Substitutions in a minibinder against a Moorena TerB family protein

The target was a TerB family tellurite resistance protein from Moorena.

Target sequence: MNTNKTLLAFLLALSDLDTPLSKAENKMLAEIGDQLDAQPLAWERYTKPKLLEMIAANPKLNQRYQSYYKQLDTTVDIPPDYIPTEAEIQPVNTPSRTSIMRGHKPKSSPTSYDQQINNIVIVVSRTEQPEAAVKQLPLEKLKQFLGTSKK

Starting binder sequence: NDDEEDIDELFRFSWKLYKKFKKSKGSKDLAKKYIKQLKKKYKKAGVSEDDELFIEAKNSILKALKRR

In silico complex, binder last:
Amino acid sequence: MNTNKTLLAFLLALSDLDTPLSKAENKMLAEIGDQLDAQPLAWERYTKPKLLEMIAANPKLNQRYQSYYKQLDTTVDIPPDYIPTEAEIQPVNTPSRTSIMRGHKPKSSPTSYDQQINNIVIVVSRTEQPEAAVKQLPLEKLKQFLGTSKK
Amino acid sequence: NDDEEDIDELFRFSWKLYKKFKKSKGSKDLAKKYIKQLKKKYKKAGVSEDDELFIEAKNSILKALKRR
């Protein structure tokens, strides 16, 4: 039950976005990702409000975010295999853009989805087109799971 | 109420110093200087050197130093 619904709903909403994020939105997201990586303890009080402000300023993104958040809020448990793994994130982490992460070695075992979700957002936030990068992730199983649990 | 705003100020201060260090040329001496500023600010807010909040702030500077 320790799933970060805000970050996960954001990823799902971003994957559904059919238009690029604006230049300002890309900049905000890059700072959010950098702060998630550097100061994870600041999430609830500082980083999360920044992300929600960015989402709220984009009507199409916000509509999808609110829908996914509601679905996640009504779901008891998400099976672990529905969250993209570090191996599945590797294609998003292109050498031309993210080679600076060569020394990045997260050693934490996945006892919580939150660490894995944080890593996904950090990686996506560092790409030039986060909305395209997130579509490379295997999120379809999760979307189908959330849709069928409404029944 | 004042405790919550003090914590927000600590996050804002440490984030500002992290970004400033990251934009700079960055050196061991500069990192030590910023960590000393962090220590003073956190101590003033009642947060000890052993607290996870301070340790995170310090480690963000050290992590940025290592990536150079």
């Amino acid at each position: 039950m320790n799933t970060n619904k805000t970050l996960l709903a954001f990823l799902l909403a971003l994957s559904d976005l059919d238009t690029p994020l604006s230049k300002a939105e890309n900049k905000m997201l890059a700072e959010i990702g950098d702060q998630l990586d550097a100061q994870p303890l600041a999430w609830e009080r500082y980083t999360k409000p920044k992300l929600l402000e960015m989402i709220a300023a984009n009507p199409k993104l916000n509509q999808r975010y609110q829908s996914y958040y509601k679905q996640l809020d009504t779901t008891v448990d998400i099976p672990p295999d529905y969250i993209p793994t570090e191996a599945e994130i590797q294609p998003v982490n292109t050498p031309s853009r993210t080679s600076i992460m060569r020394g990045h070695k997260p050693k934490s075992s996945p006892t919580s989805y939150d660490q894995q979700i944080n890593n996904i957002v950090i990686v996506v936030s560092r790409t030039e087109q986060p909305e395209a990068a997130v579509k490379q992730l295997p999120l379809e199983k999760l979307k189908q799971f959330l849709g069928t649990s409404k029944k | 109420n004042d405790d919550e705003e003090d914590i927000d100020e600590l996050f804002r201060f440490s984030w500002k110093l992290y970004k400033k260090f990251k934009k700079s040329k960055g050196s061991k001496d500069l990192a030590k200087k910023y960590i000393k500023q962090l220590k003073k600010k956190y101590k003033k807010a009642g947060v000890s050197e052993d607290d996870e909040l301070f340790i995170e702030a310090k480690n963000s500077i050290l992590k940025a130093l290592k990536r150079r």

All structures and binding outcomes described here were predicted by computation, and none was measured in an assay.

The first mutant combined R12K and Y18E, both in the binder's first helix, and predicted affinity fell. In the starting design, Arg12 lay against target Tyr46, while Tyr18 hydrogen-bonded to target Asp34 and rested on Asp34 and Ala38. The mutant could not be placed reliably on the target. A glutamate at 18 would remove the ring and bring a negative charge near Asp34, a plausible cause, although the substitutions were not separated. The starting design remained the parent, the best design so far and the basis for the next mutant.

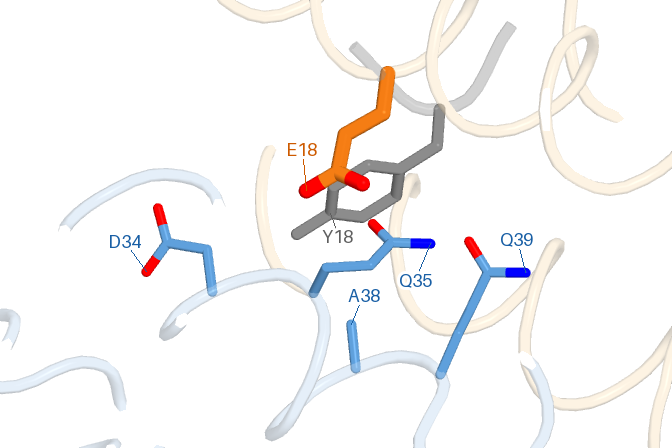
Y18E beside target Asp34 and Ala38, with the old side chain in gray, the new one in orange and target residues in blue. In every panel, a dashed line is a polar contact in that particular model; some don't hold up in repeat predictions, and the text doesn't count them.

With W15R and Y18F together, the modelled interface deteriorated sharply. The parent's Trp15, also in the first helix, spread its indole over target Asp34, Gln35, Gln39 and Tyr46. No dependable complex emerged for the mutant. Arginine lacks that broad ring, and phenylalanine lacks the hydroxyl that bonded to Asp34, so either loss could have mattered.

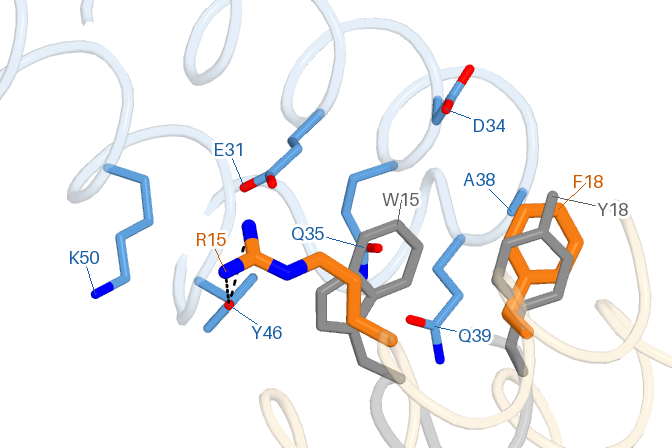
W15R and Y18F with target Asp34, Gln35, Gln39 and Tyr46.

E52M, in the binder's third helix, left predicted affinity about where it was. Glu52 had leaned on target Leu41, whereas methionine only grazed it. The more hydrophobic side chain thus found no extra packing, and the substitution was not kept.

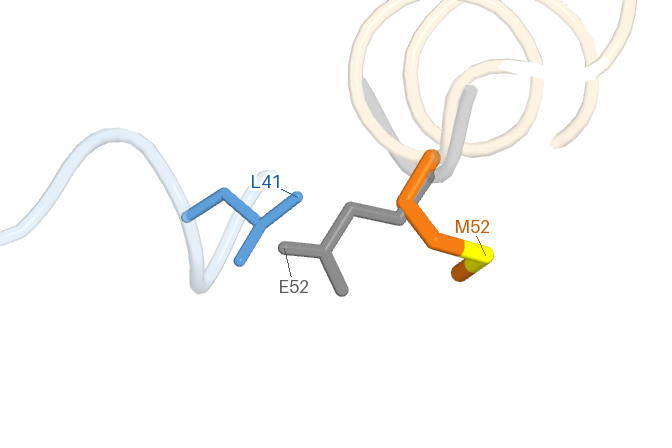
E52M next to target Leu41.

Pairing W15N with S60E was expected to hurt binding badly. In the parent, Trp15 covered the patch around target Gln35, and Ser60, in the third helix, sat against target Ala38. The mutant's position on the target was uncertain. Asparagine probably covered too little of the tryptophan's patch, and glutamate may have crowded Ala38, but their shares of the loss were unknown.

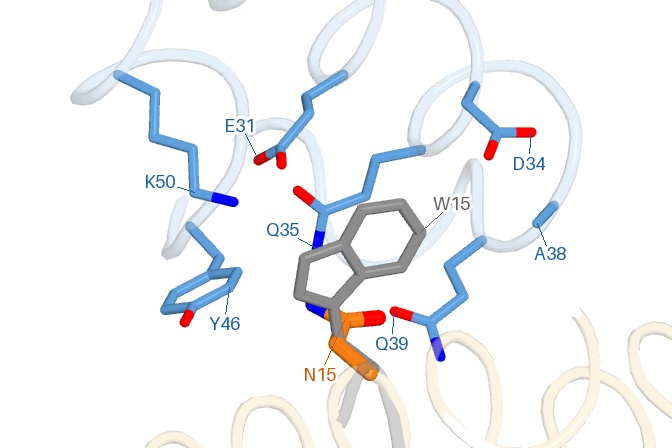
W15N, with the mutant laid onto the parent's pose, near target Asp34, Gln35, Gln39 and Tyr46.

W15Q alone caused a large fall in predicted affinity. Where Trp15 had packed against target Asp34, Gln35, Gln39 and Tyr46, the glutamine mutant had no well-defined binding mode. This tied the loss to position 15 and suggested that a flexible amide could not replace a large, rigid ring, even among polar target residues.

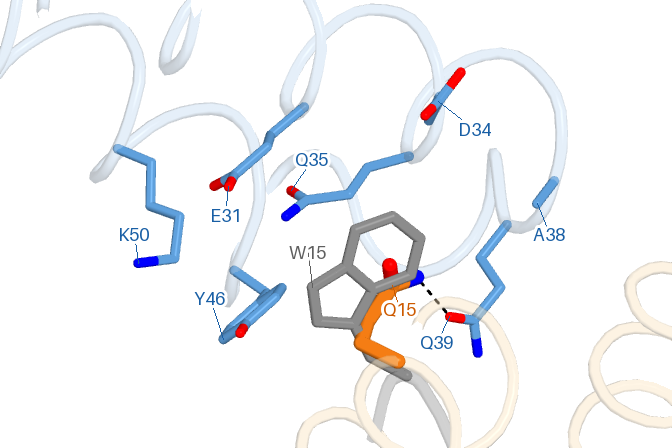
W15Q among target Asp34, Gln35, Gln39 and Tyr46.

When F11H accompanied W15Q, the modelled interface again deteriorated severely. The parent's Phe11, a helical turn from Trp15, touched target Leu41, Ala42, Arg45 and Tyr46, but the mutant's contacts could not be assigned with confidence. Since W15Q was already very damaging by itself, this said little about histidine at 11.

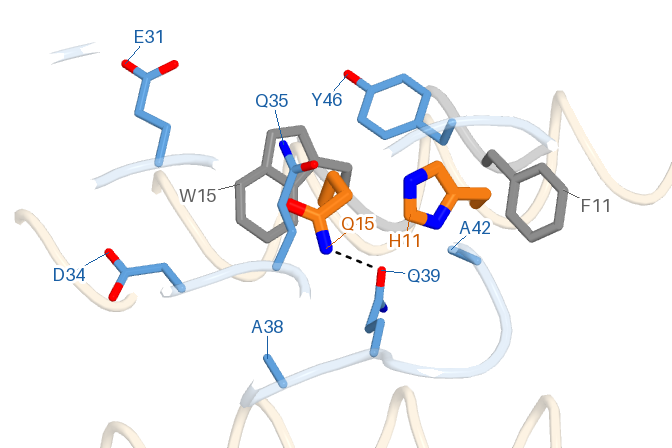
W15Q and F11H with target Gln35, Gln39, Ala42 and Tyr46.

K63H, in the third helix, made no appreciable difference to predicted affinity. Lys63 had formed a salt bridge with target Asp37 and a hydrogen bond to its backbone. Histidine made no lasting contact, and the salt bridge from binder Lys19 to target Glu31 also disappeared. These charge pairs apparently contributed little, as is common where water competes for them. The parent was retained.

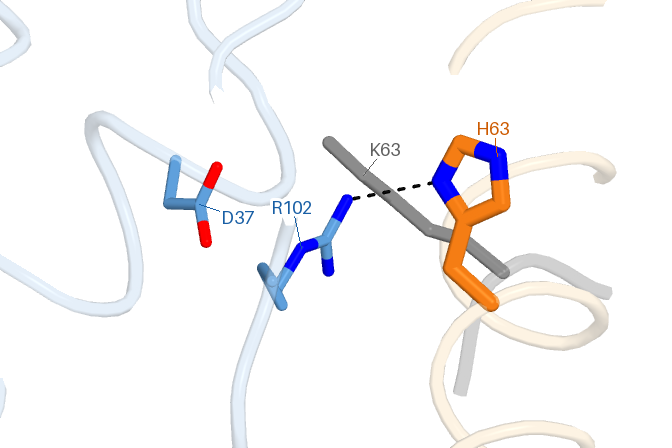
K63H near target Asp37 and Arg102.

Predicted affinity fell with L53Y and S60Y, both in the third helix. The tyrosines kept their predecessors' partners, target Leu41 for position 53 and Ala38 for position 60. In the first helix, however, binder Ser14 lost its hydrogen bond to target Gln39, and binder Tyr18 lost both its hydrogen bond and its packing with target Asp34. The added bulk may have shifted that helix on the target, though neither tyrosine was tested alone.

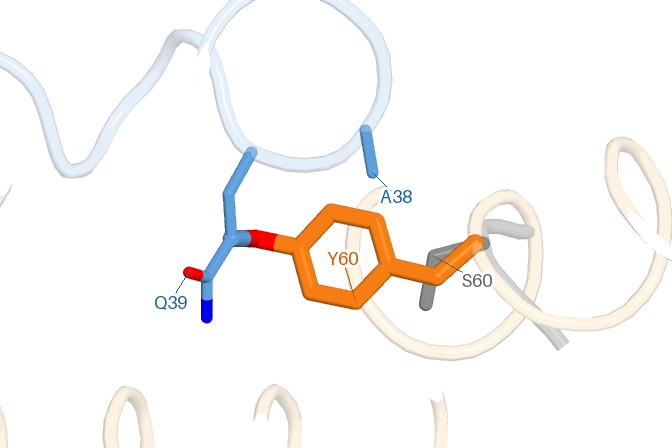
S60Y beside target Ala38 and Gln39.

With F11Q and S60A, the modelled interface improved greatly. Phe11 had offered only packing. Gln11 still lay against target Ala42 and Tyr46, but also hydrogen-bonded to Arg45 and the backbone of Leu41, while its own backbone bonded to target Gln39. Ala60 sat on target Ala38 as serine had. Elsewhere, binder Asp8 gained a hydrogen bond to target Tyr46, and binder Ser14 and Trp15 lost their contacts with Gln39. An amide, able to donate and accept hydrogen bonds, plausibly suited the polar groups around this target loop, and alanine may have suited its small nonpolar partner. This mutant could not divide the credit, and both substitutions were carried forward in the new parent.

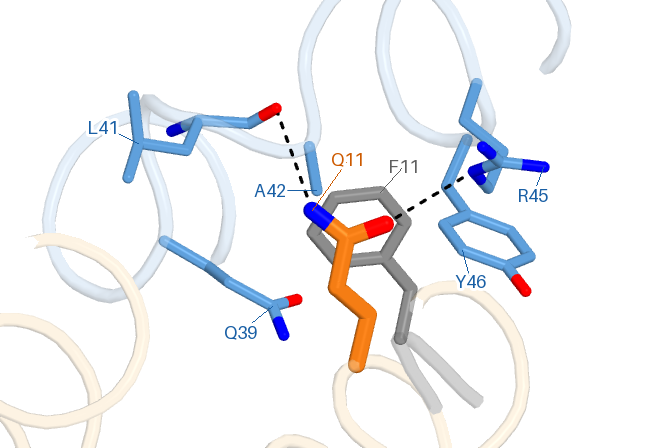
F11Q with target Gln39, Leu41, Ala42, Arg45 and Tyr46.

On that parent, R12V with W15Y lowered predicted affinity steeply. Val12 kept the contact that arginine had made with target Tyr46. Trp15 had by then been resting on target Glu31, Asp34 and Gln35; tyrosine hydrogen-bonded to Glu31 and Asp34 and packed against Glu31, Gln35 and Gln39. Binder Asp8 also gained a salt bridge with target Arg45. These contacts did not explain the fall. The smaller ring or valine's poor fit to helices might have been responsible, and neither substitution was kept.

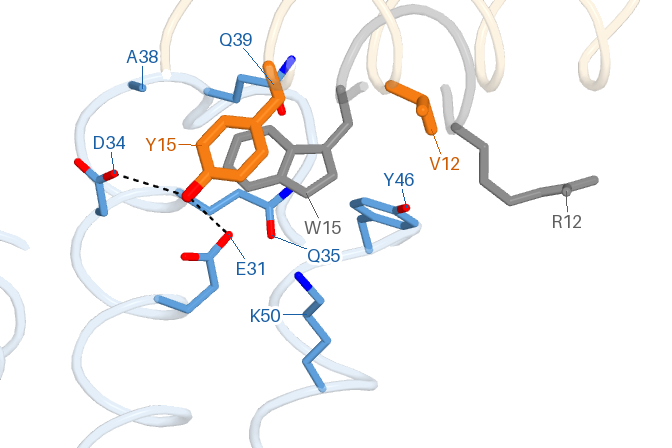
W15Y and R12V with target Glu31, Asp34, Gln35 and Tyr46.

G26R, in the loop after the binder's first helix, was expected to help binding. Neither glycine nor arginine held a contact with the target, so the interface offered no explanation. An effect on loop shape or overall charge was possible. Arg26 joined Gln11 and Ala60 in the parent.

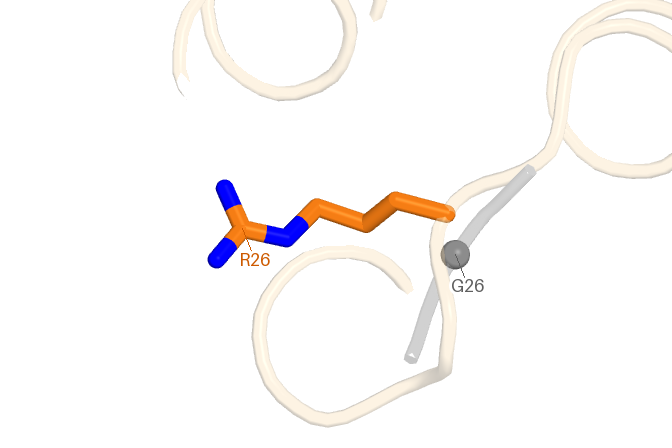
G26R, with no target residue close enough to be drawn.

The modelled interface was essentially unchanged by K44E. This position in the binder's second helix did not engage the target with either charge, and the parent kept its lysine.

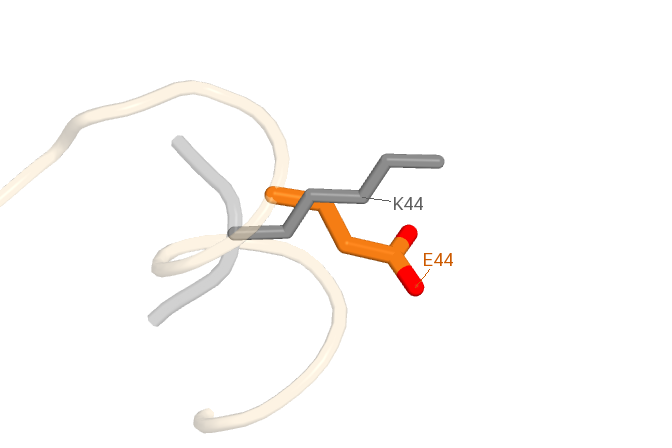
K44E, with no target residue near enough to show.

The opposite charge reversal, D29K, also left predicted affinity level. Neither the old nor the new side chain, again in the second helix, had a persistent target partner, and the substitution was dropped. Along with K44E, it argued against overall charge as the reason for the gain from Arg26.

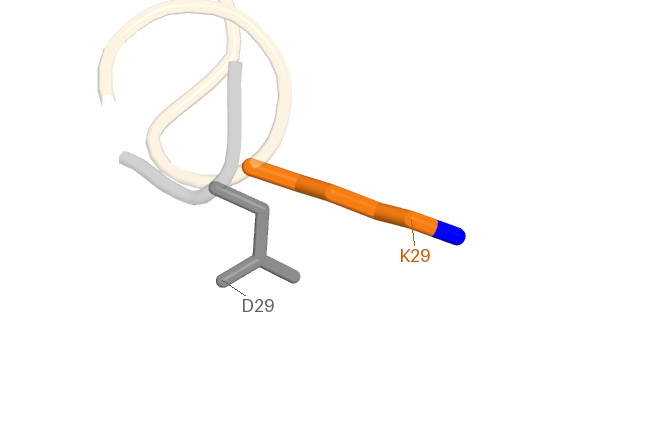
D29K, with no target residue within drawing range.

K66A was expected neither to help nor to hurt. Lys66, near the end of the binder's third helix, had no stable target contact to lose, and alanine added none. The parent stayed as it was.

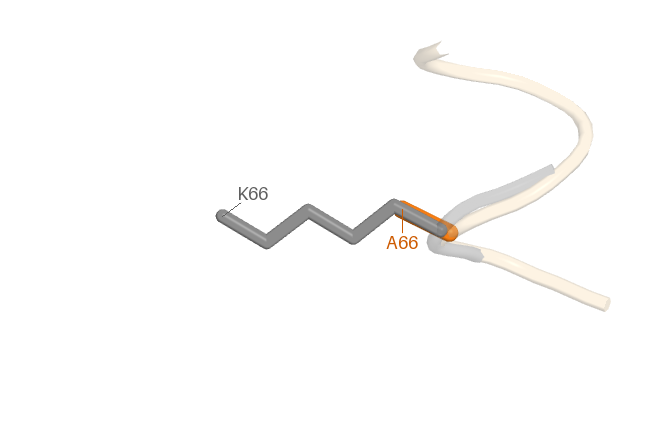
K66A, with no target residue close enough to appear.

Predicted affinity dropped sharply when W15N was made alone. The parent's indole had covered target Glu31, Asp34 and Gln35, and without it the binder found no reliable placement. As with glutamine earlier, a smaller polar side chain seemed unable to supply the packing needed here, even with Gln11 present.

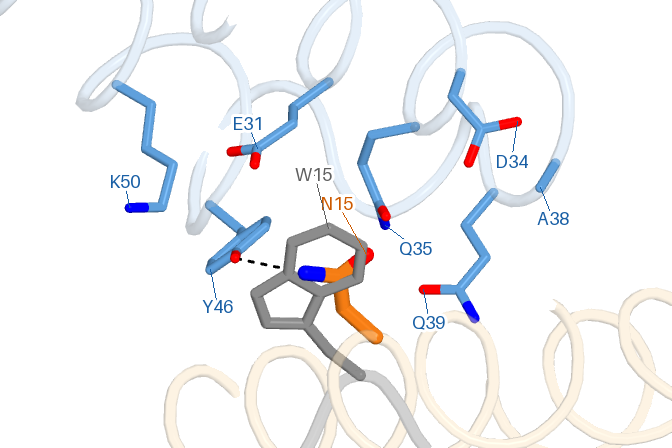
W15N facing target Glu31, Asp34 and Gln35.

The reversion Q11F made the modelled interface deteriorate. Phenylalanine kept the backbone hydrogen bond to target Gln39 and packed against Leu41 and Ala42, but lost glutamine's bonds to target Arg45 and the Leu41 backbone, along with its contact with Tyr46. Because binder Ala60 and Arg26 stayed in place, this isolated a benefit of Gln11, most likely from its side-chain hydrogen bonds. Glutamine was retained.

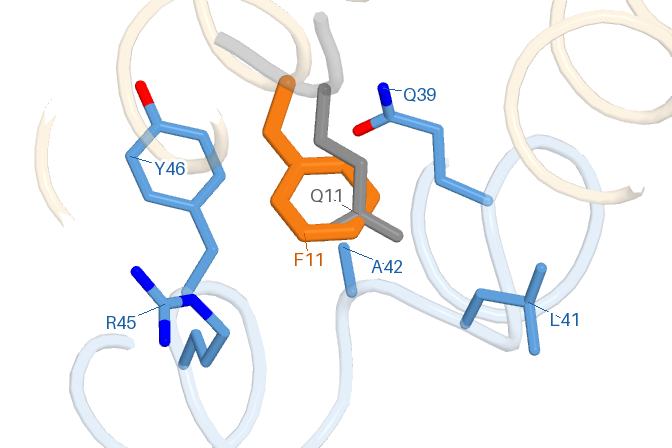
Q11F with target Gln39, Leu41, Ala42, Arg45 and Tyr46.

Y18R was expected to hurt binding severely. Tyr18 had hydrogen-bonded to target Asp34 and lain across Asp34 and Ala38, whereas the mutant gave no trustworthy complex. Arginine could in principle pair with an aspartate, but opposite charge apparently did not make up for the shape of the phenol ring.

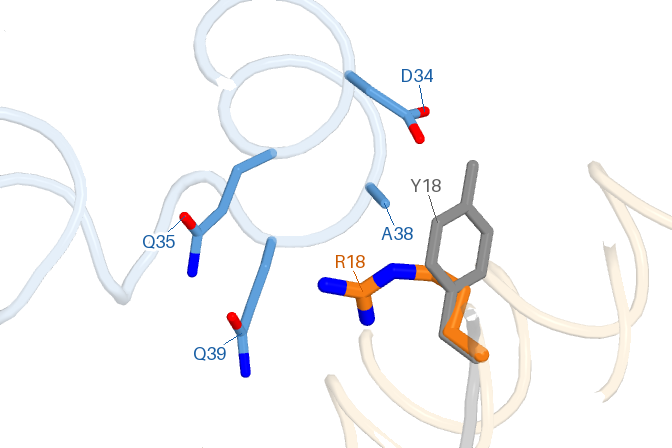
Y18R, with the mutant laid onto the parent's pose, near target Asp34 and Ala38.

With Y18L, predicted affinity fell a long way. Leucine lost the contacts with target Asp34 and only brushed Ala38. Binder Trp15 regained its packing on target Gln39, but binder Asp8 no longer rested on target Arg45, and binder Lys63 lost its bond to the backbone of target Asp37. Hydrophobicity alone therefore seemed insufficient at a position that probably needed tyrosine's reach, ring and hydroxyl. The parent was kept.

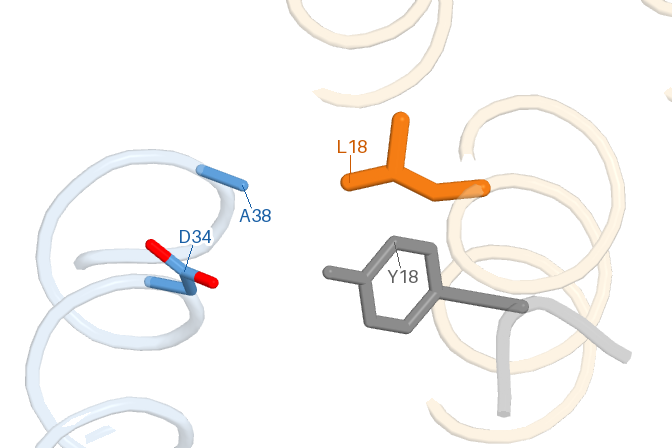
Y18L beside target Asp34 and Ala38.

The best design overall carried F11Q, G26R and S60A. Its interface was modelled with confidence, and its predicted affinity was far above that of the starting design.

Final binder sequence: NDDEEDIDELQRFSWKLYKKFKKSKRSKDLAKKYIKQLKKKYKKAGVSEDDELFIEAKNAILKALKRR

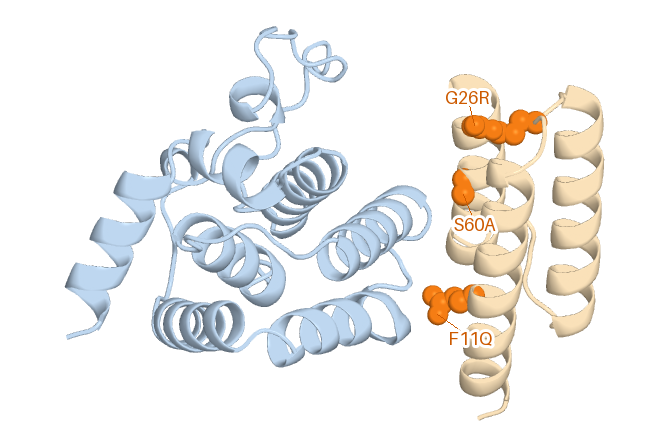
The whole final complex, with the target in pale blue, the binder in pale orange and the side chains that differ from the start as orange spheres.

The predictions favored a binder that laid its first and third helices over the target from Glu31 to Tyr46, with binder positions 11, 15 and 18 carrying the interface. Position 15 called for tryptophan's broad ring over target Glu31, Asp34 and Gln35. Position 18 called for tyrosine, bonded to target Asp34 and packed against Ala38, although the value of its hydroxyl was never isolated. Position 11 did better with glutamine, which bonded to target Arg45 and the Leu41 backbone, than with phenylalanine. Arginine at binder position 26 was also favored, for reasons the contacts did not reveal.

In the third helix, the favored design kept Glu52, Leu53 and Glu56 around target Leu41 and a small alanine against target Ala38. Larger residues at 53 and 60 appeared only in poorer double mutants, so the case against them was tentative. The substitutions tried at binder positions 29, 44, 52, 63 and 66 made little difference. Above all, the predictions argued against exchanging Trp15 or Tyr18 for smaller or charged side chains, even ones that looked chemically complementary to the target's acidic residues.